# Designing a nanobody against a bacterial NifU family protein

Target, a bacterial NifU family protein: MTNDPLTITDAADASETTDTESDSEVTFEPIDLDTLNETIEYIRPALQSDGGDMVLLGANEGKVTIQLVGACGGCPMSTMTLTAGIERILRDRVPGVNEVIAV

Starting nanobody, numbered sequentially along the chain: EVQLVESGGGLVQPGGSLTLSCAASGFDIIYLSMAWYRQAPGKKRELVAGINRKGSTIYMDSVKGRFTISRDNAKNSVYLQMNSLRAEDTAVYYCATSTSSNLRRLYNERSFVLWGQGTLVTVSS

All structures here are computer models, and the effects on binding are predicted from them rather than measured.

## CDR2, CDR3 and the target's helical face

What happens with threonine in place of Ser100 and glycine in place of Ser111, both in the binder's CDR3?

Prediction: Computed binding is far weaker, so the starting design remains the baseline, the best design so far. Ser100 rests against target Glu41, and the backbone of Ser111 hydrogen-bonds to target Arg44. The variant cannot be placed reliably on the target. Threonine's branch may crowd the helix, or glycine may loosen the loop.

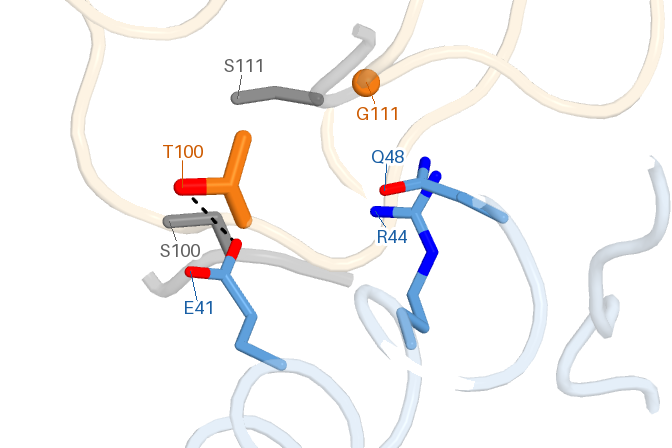
Threonine in place of Ser100 and glycine in place of Ser111, with old side chains gray, new ones orange, and target Glu41, Arg44 and Gln48 blue. Throughout, dashed lines are the polar contacts of just the one model drawn; only those that persist from model to model count as bonds in the text.

How does the binder fare with phenylalanine in place of Arg53, in CDR2?

Prediction: It is expected to bind far more weakly than the baseline. Arg53 lies against target Leu33 and forms a salt bridge with target Asp34. Phenylalanine could suit the leucine but cannot pair with the aspartate, and no dependable binding position emerges. The charge pair therefore seems important.

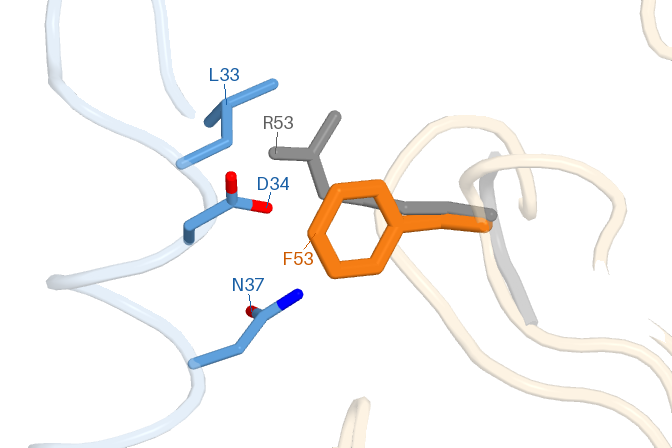
Phenylalanine in place of Arg53, overlaid on the baseline pose beside target Leu33, Asp34 and Asn37.

What follows from valine in place of Ser100 and arginine in place of Val113, both in CDR3?

Prediction: Modelled binding weakens greatly, and the baseline stands. Ser100 meets target Glu41, while Val113 touches target Asp53 and Val55. Arginine might seem a partner for that aspartate, but it replaces a compact nonpolar contact with a long charged chain. The new contacts are unresolved, and either mutation could be responsible.

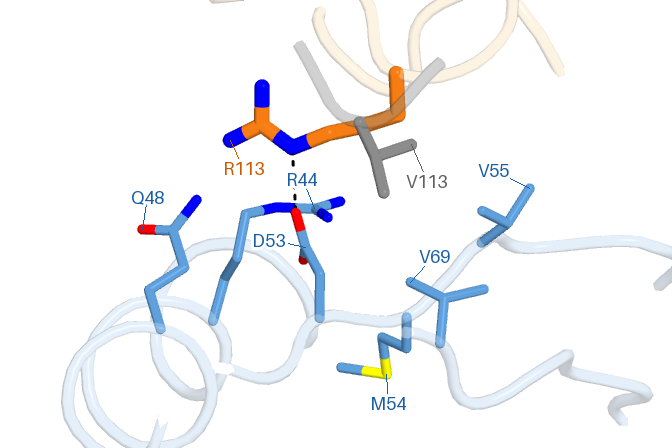
Arginine in place of Val113, near target Arg44, Asp53 and Val55.

What about methionine in place of Thr99 and tryptophan in place of Val113, in the same loop?

Prediction: This pair gives far weaker predicted binding and is dropped. Thr99 sits against target Ile40 and Leu56 and hydrogen-bonds to target Glu41. Both replacements are larger, so there may be too little room there or beside target Asp53 and Val55, although the modelled complex is too uncertain to show it.

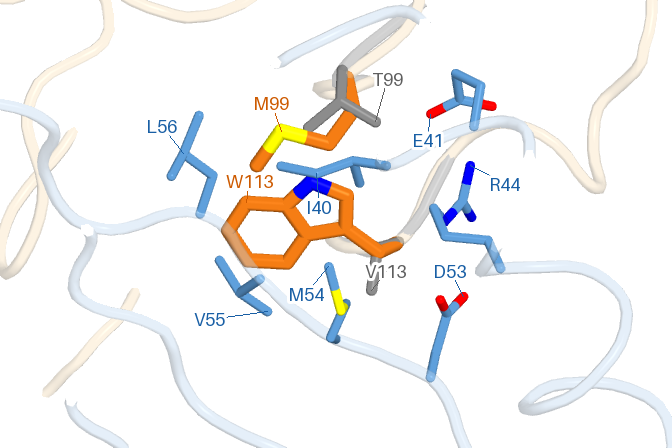
Methionine in place of Thr99 and tryptophan in place of Val113, overlaid on the baseline pose near target Ile40, Glu41, Asp53 and Val55.

What is the effect of tryptophan in place of Phe112, also in CDR3?

Prediction: Expected binding is weaker, so phenylalanine stays. Phe112 only grazes target Arg44, yet the variant has no well-defined placement. So faint a contact does not explain the loss; perhaps the larger ring disturbs the shape of the loop.

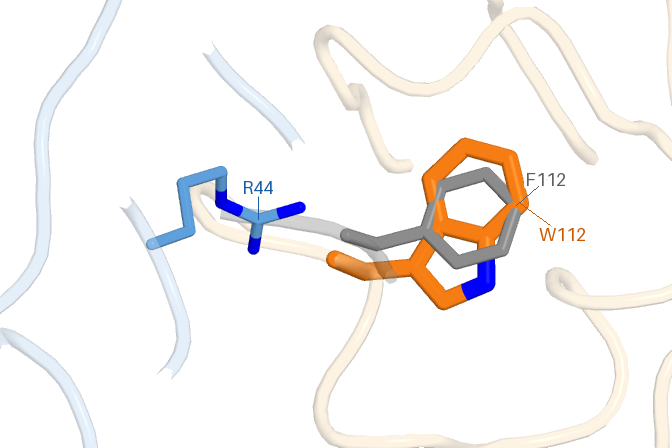
Tryptophan in place of Phe112, beside target Arg44.

## CDR1 and the surface between helix and strand

How does a variant do with leucine in place of Tyr31, in CDR1, and tryptophan in place of Arg53?

Prediction: Its modelled binding is much weaker than the baseline's. Tyr31 covers target Leu33, Gly58 and Ala59, and its backbone hydrogen-bonds to target Asn37. Leucine lacks that broad ring, and tryptophan cannot keep the salt bridge to target Asp34. Either loss might explain why no credible arrangement is found.

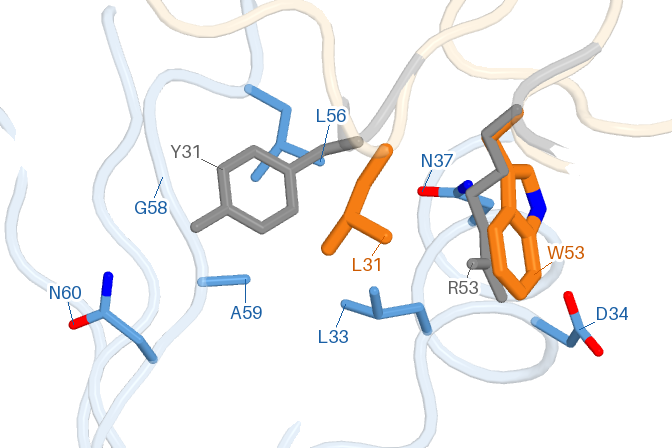
Leucine in place of Tyr31 and tryptophan in place of Arg53, overlaid on the baseline pose near target Leu33, Asp34, Gly58 and Ala59.

What comes of histidine in place of Tyr31 together with arginine in place of Ser100?

Prediction: The result is far weaker computed binding, with the orientation left in doubt and the baseline unchanged. Histidine keeps a ring but is smaller and more polar, which may suit target Leu33 poorly. Arginine could in principle pair with target Glu41, but may not fit where serine does.

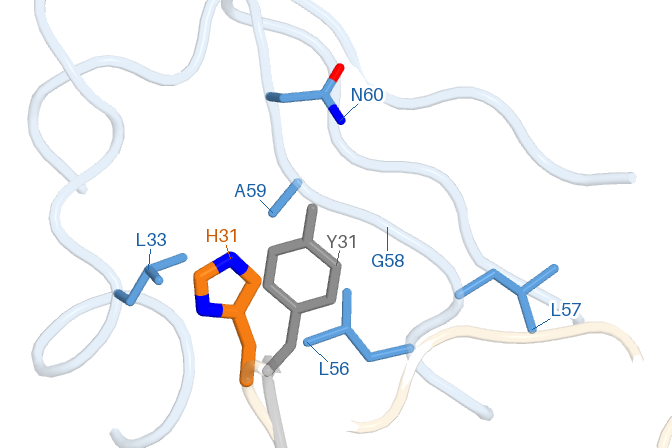
Histidine in place of Tyr31, overlaid on the baseline pose near target Leu33, Gly58 and Ala59.

What happens with tyrosine in place of Leu32, in CDR1, and valine in place of Thr99?

Prediction: Modelled binding is stronger, and this variant becomes the baseline. Leu32 simply touches target Leu56, whereas Tyr32 keeps that contact and adds a hydrogen bond to the leucine's backbone. A strand's exposed backbone is a natural partner for a hydroxyl group.

Val99 has threonine's shape without its hydroxyl. It gives up the hydrogen bond to target Glu41 and the contact with target Leu56, but nestles against target Asn37, Ile40 and Glu41, with its backbone bonded to the asparagine. Elsewhere, binder Tyr31 gains a hydrogen bond to the backbone of target Ala59, and binder Leu114 takes over from Val113 against target Val55. Neither mutation can be credited alone.

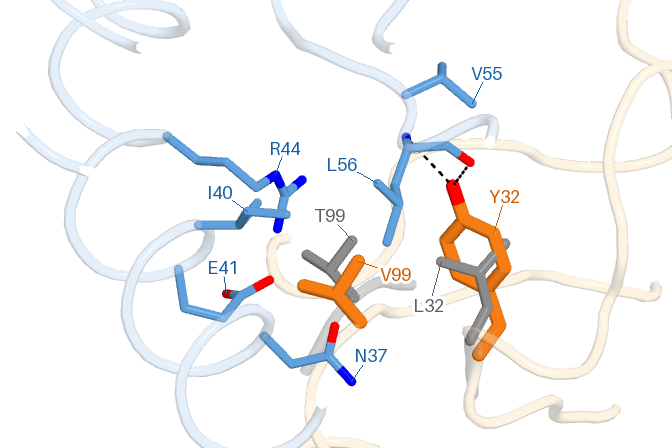
Tyrosine in place of Leu32 and valine in place of Thr99, with target Asn37, Ile40, Glu41 and Leu56.

On this baseline, what does isoleucine in place of Tyr31 do?

Prediction: It makes predicted binding far weaker and is not kept. Tyr31 now spans target Leu33, Leu56, Gly58 and Ala59, while the isoleucine variant finds no settled position. Since this mutation comes alone, it suggests that hydrophobicity is not enough here, and that the flat ring, its hydroxyl or both matter.

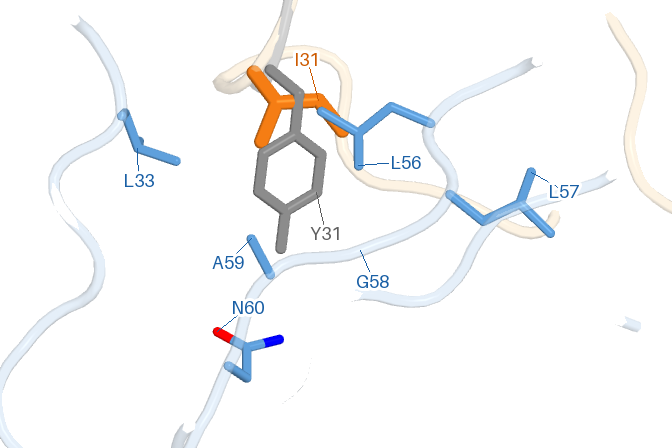
Isoleucine in place of Tyr31, near target Leu33, Leu56, Gly58 and Ala59.

What about serine in place of Tyr31, with glycine in place of Ser111?

Prediction: Binding is computed to be much weaker than for the baseline, and the geometry is unreliable. Serine has a hydroxyl but is probably too short to reach the backbone of target Ala59 or cover the surface around it. Glycine may also unsettle the stretch of CDR3 that bonds to target Arg44.

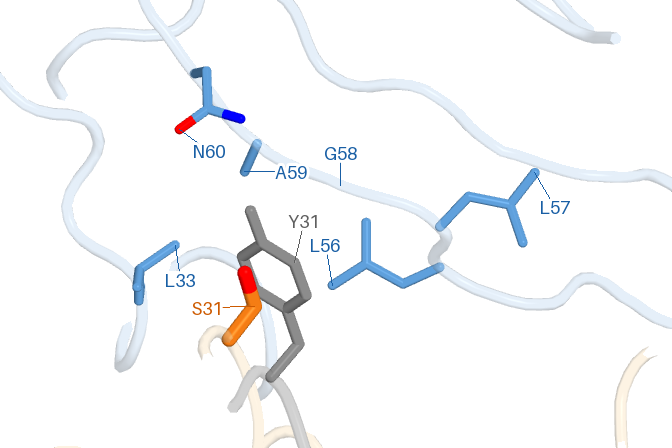
Serine in place of Tyr31, near target Leu33, Gly58 and Ala59.

How does the binder respond to methionine in place of Phe27, in CDR1, and arginine in place of Val99?

Prediction: Its expected binding becomes far weaker, so neither mutation is retained. Phe27 leans on target Leu57, and Val99 fits against the helix at target Ile40. The variant yields no trustworthy contacts. A long charged chain plausibly fits badly where valine sits, though losing the aromatic ring may contribute.

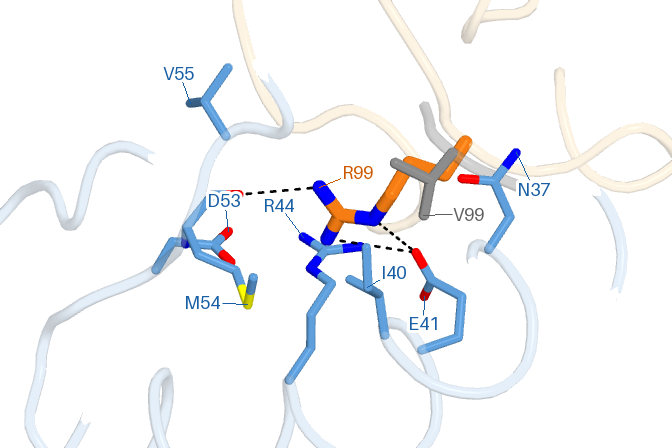
Arginine in place of Val99, near target Asn37, Ile40 and Glu41.

## The loops around target Glu41, Arg44 and the nearby strand

What follows from leucine in place of Gly26, in CDR1, and methionine in place of Leu114, in CDR3?

Prediction: The variant shows weaker modelled binding, and the baseline holds. Binder position 26 only brushes target Leu57 before and after, and Met114 meets target Val55 as leucine does. Binder Arg105 gains a salt bridge with target Glu41, while the backbone of binder Tyr31 loses its hydrogen bond to target Asn37. These mixed changes do not clearly explain the decline.

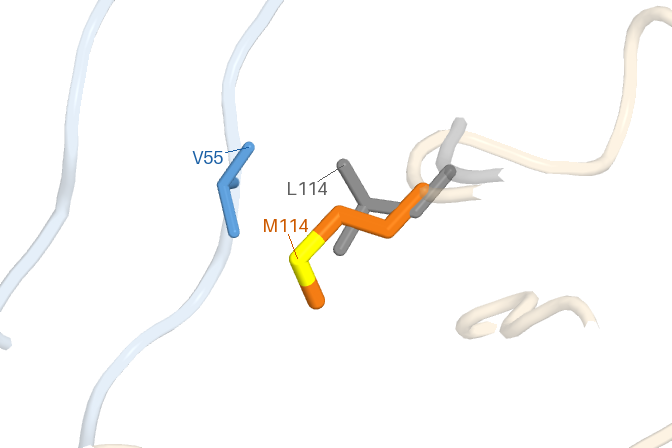
Methionine in place of Leu114, beside target Val55.

What is the effect of alanine in place of Ser111?

Prediction: Computed binding is stronger, and Ala111 joins the baseline. The hydrogen bond to target Arg44 survives because it comes from the binder's backbone. Binder Val113 regains contact with target Val55, and binder Arg105 forms a salt bridge with target Glu41, though it also approaches the like charge of target Arg44. Alanine restricts a backbone more than glycine does while adding little bulk, so it may favor a loop shape that fits this surface.

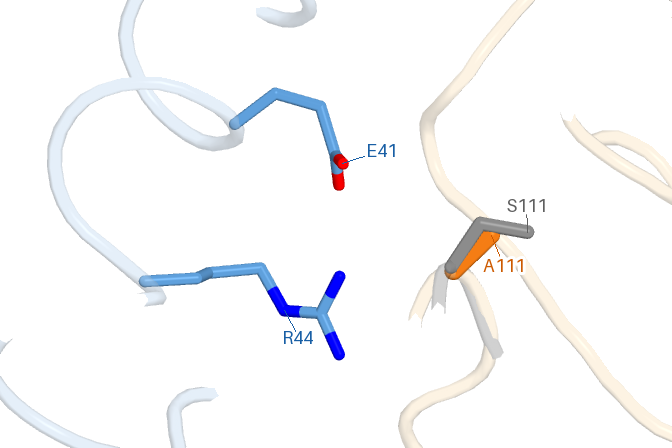
Alanine in place of Ser111, with target Glu41 and Arg44.

What comes of isoleucine in place of Tyr31 combined with valine in place of Phe112?

Prediction: Binding is predicted to be far weaker, and both mutations are set aside. Ile31 touches target Leu56 and Leu57 and bonds through its backbone to target Asn37. However, it loses tyrosine's contacts with target Leu33, Gly58 and Ala59, including the hydrogen bond to the alanine. Val112 keeps the backbone hydrogen bond to target Arg44 that Phe112 makes in this baseline. Losing tyrosine is the likelier cause, given the earlier result for Ile31 alone.

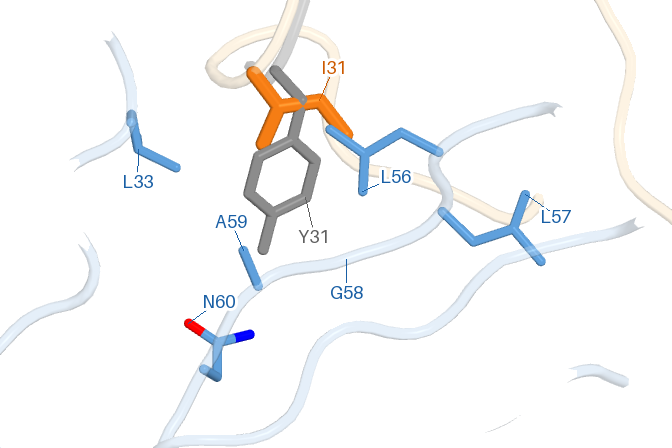
Isoleucine in place of Tyr31, with target Leu33, Leu56, Leu57 and Ala59.

How does a variant fare with isoleucine in place of Phe27 and glutamate in place of Arg53?

Prediction: It has much weaker expected binding than the baseline, and no clear docking position. Glutamate puts a negative charge where arginine pairs with target Asp34, probably turning attraction into repulsion. Isoleucine also removes the ring that lies on target Leu57, and the two effects cannot be separated.

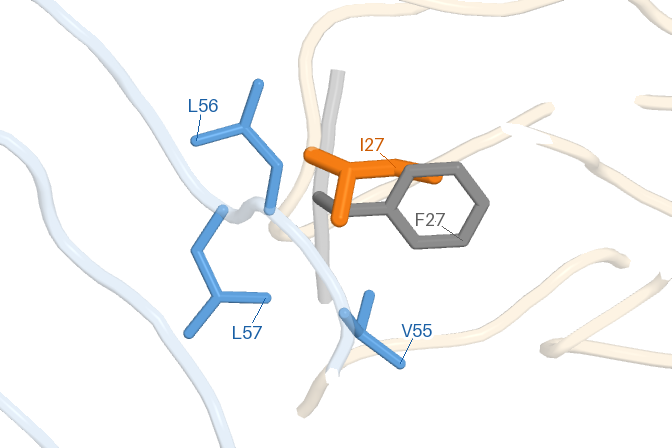
Isoleucine in place of Phe27, near target Val55, Leu56 and Leu57.

What happens with glycine in place of Arg105 and threonine in place of Val113, both in CDR3?

Prediction: Modelled binding weakens sharply, leaving the baseline as it is. Gly105 makes no lasting contact, so the salt bridge to target Glu41 disappears along with the close approach to target Arg44. Thr113 hydrogen-bonds to that arginine but gives up valine's contacts with target Asp53 and Val55. The backbone of binder Arg110 also loses its bond to target Gln48. The new polar contact apparently cannot repay these losses.

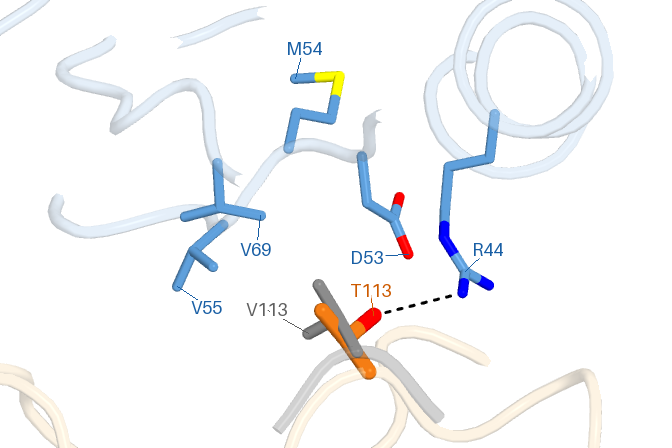
Threonine in place of Val113, with target Arg44, Asp53 and Val55.

What about tyrosine in place of Ile30, in CDR1, and alanine in place of Ser100?

Prediction: Together they give stronger predicted binding and are carried forward. Going into this change, neither Ile30 nor Ser100 holds a consistent contact with the target. Tyr30 reaches target Leu33 and Ala100 settles against target Glu41, although binder Phe27 leaves target Leu57. The ring may cover more of the leucine's nonpolar surface, while alanine may fit where larger side chains do not. Their separate contributions are unknown.

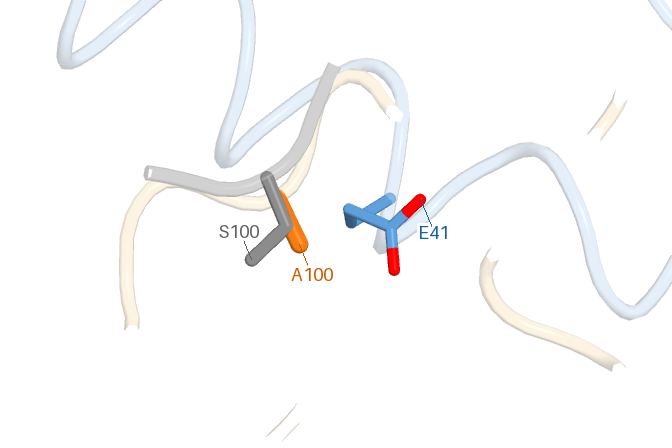
Alanine in place of Ser100, beside target Glu41.

What does arginine in place of Ala111 do?

Prediction: Computed binding is far weaker, so alanine stays. Arg111 keeps the backbone hydrogen bond to target Arg44 and adds a salt bridge with target Glu41. Binder Arg105 gains one with target Glu38, and binder Phe27 returns to target Leu57, while binder Ala100 loses contact with target Glu41. The contacts alone do not explain so large a loss. Crowding, or the cost of stripping water from a charge, may outweigh the new pairings.

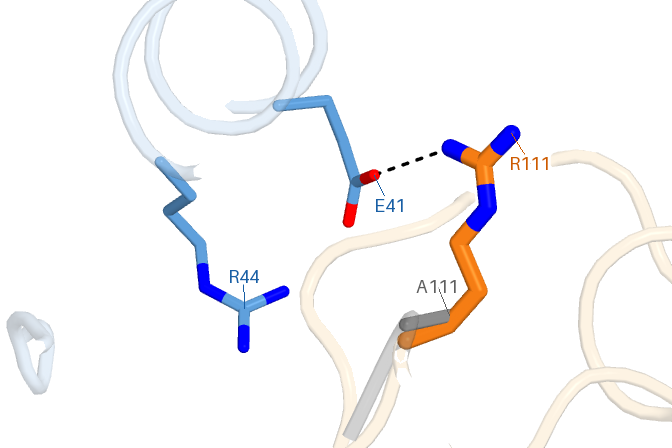
Arginine in place of Ala111, with target Glu41 and Arg44.

## The whole interface

The best design carries tyrosine in place of Ile30 and Leu32, valine in place of Thr99, and alanine in place of Ser100 and Ser111. Its predicted binding is far stronger than the starting design's, with moderate confidence in the modelled interface.

Final sequence: EVQLVESGGGLVQPGGSLTLSCAASGFDIYYYSMAWYRQAPGKKRELVAGINRKGSTIYMDSVKGRFTISRDNAKNSVYLQMNSLRAEDTAVYYCATSVASNLRRLYNERAFVLWGQGTLVTVSS

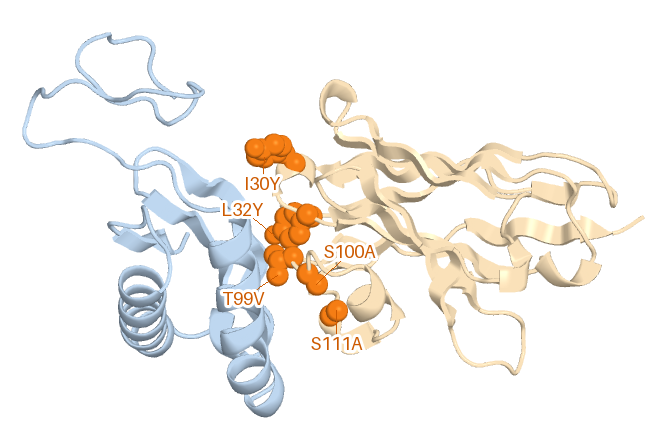
The whole final complex, with the target pale blue, the binder pale orange and the side chains that differ from the start as orange spheres.

In CDR1, the predictions favor tyrosines that combine nonpolar contact with hydrogen bonds to the target's backbone. Binder Tyr31 has the clearest support, spanning target Leu33, Leu56, Gly58 and Ala59. Beside it, binder Tyr32 bonds to target Leu56 and binder Tyr30 covers target Leu33.

They also favor positive charge in particular places: binder Arg53 and Lys54 facing target Asp34, and binder Arg105 facing target Glu41. Other CDR3 sites do best with compact nonpolar side chains, namely Val99 and Ala100 against the target's helix, and Ala111 where the backbone of binder positions 110 and 111 engages target Arg44 and Gln48. Binder Val113 and Leu114 supply aliphatic contact with target Val55.

The predictions argue most directly against isoleucine at binder position 31, phenylalanine at 53, arginine at 111 and tryptophan at 112. On the less certain evidence of paired mutations, they also disfavor long side chains at 99, anything larger than serine at 100, glycine at 105 or 111, and bulky or polar replacements at 113.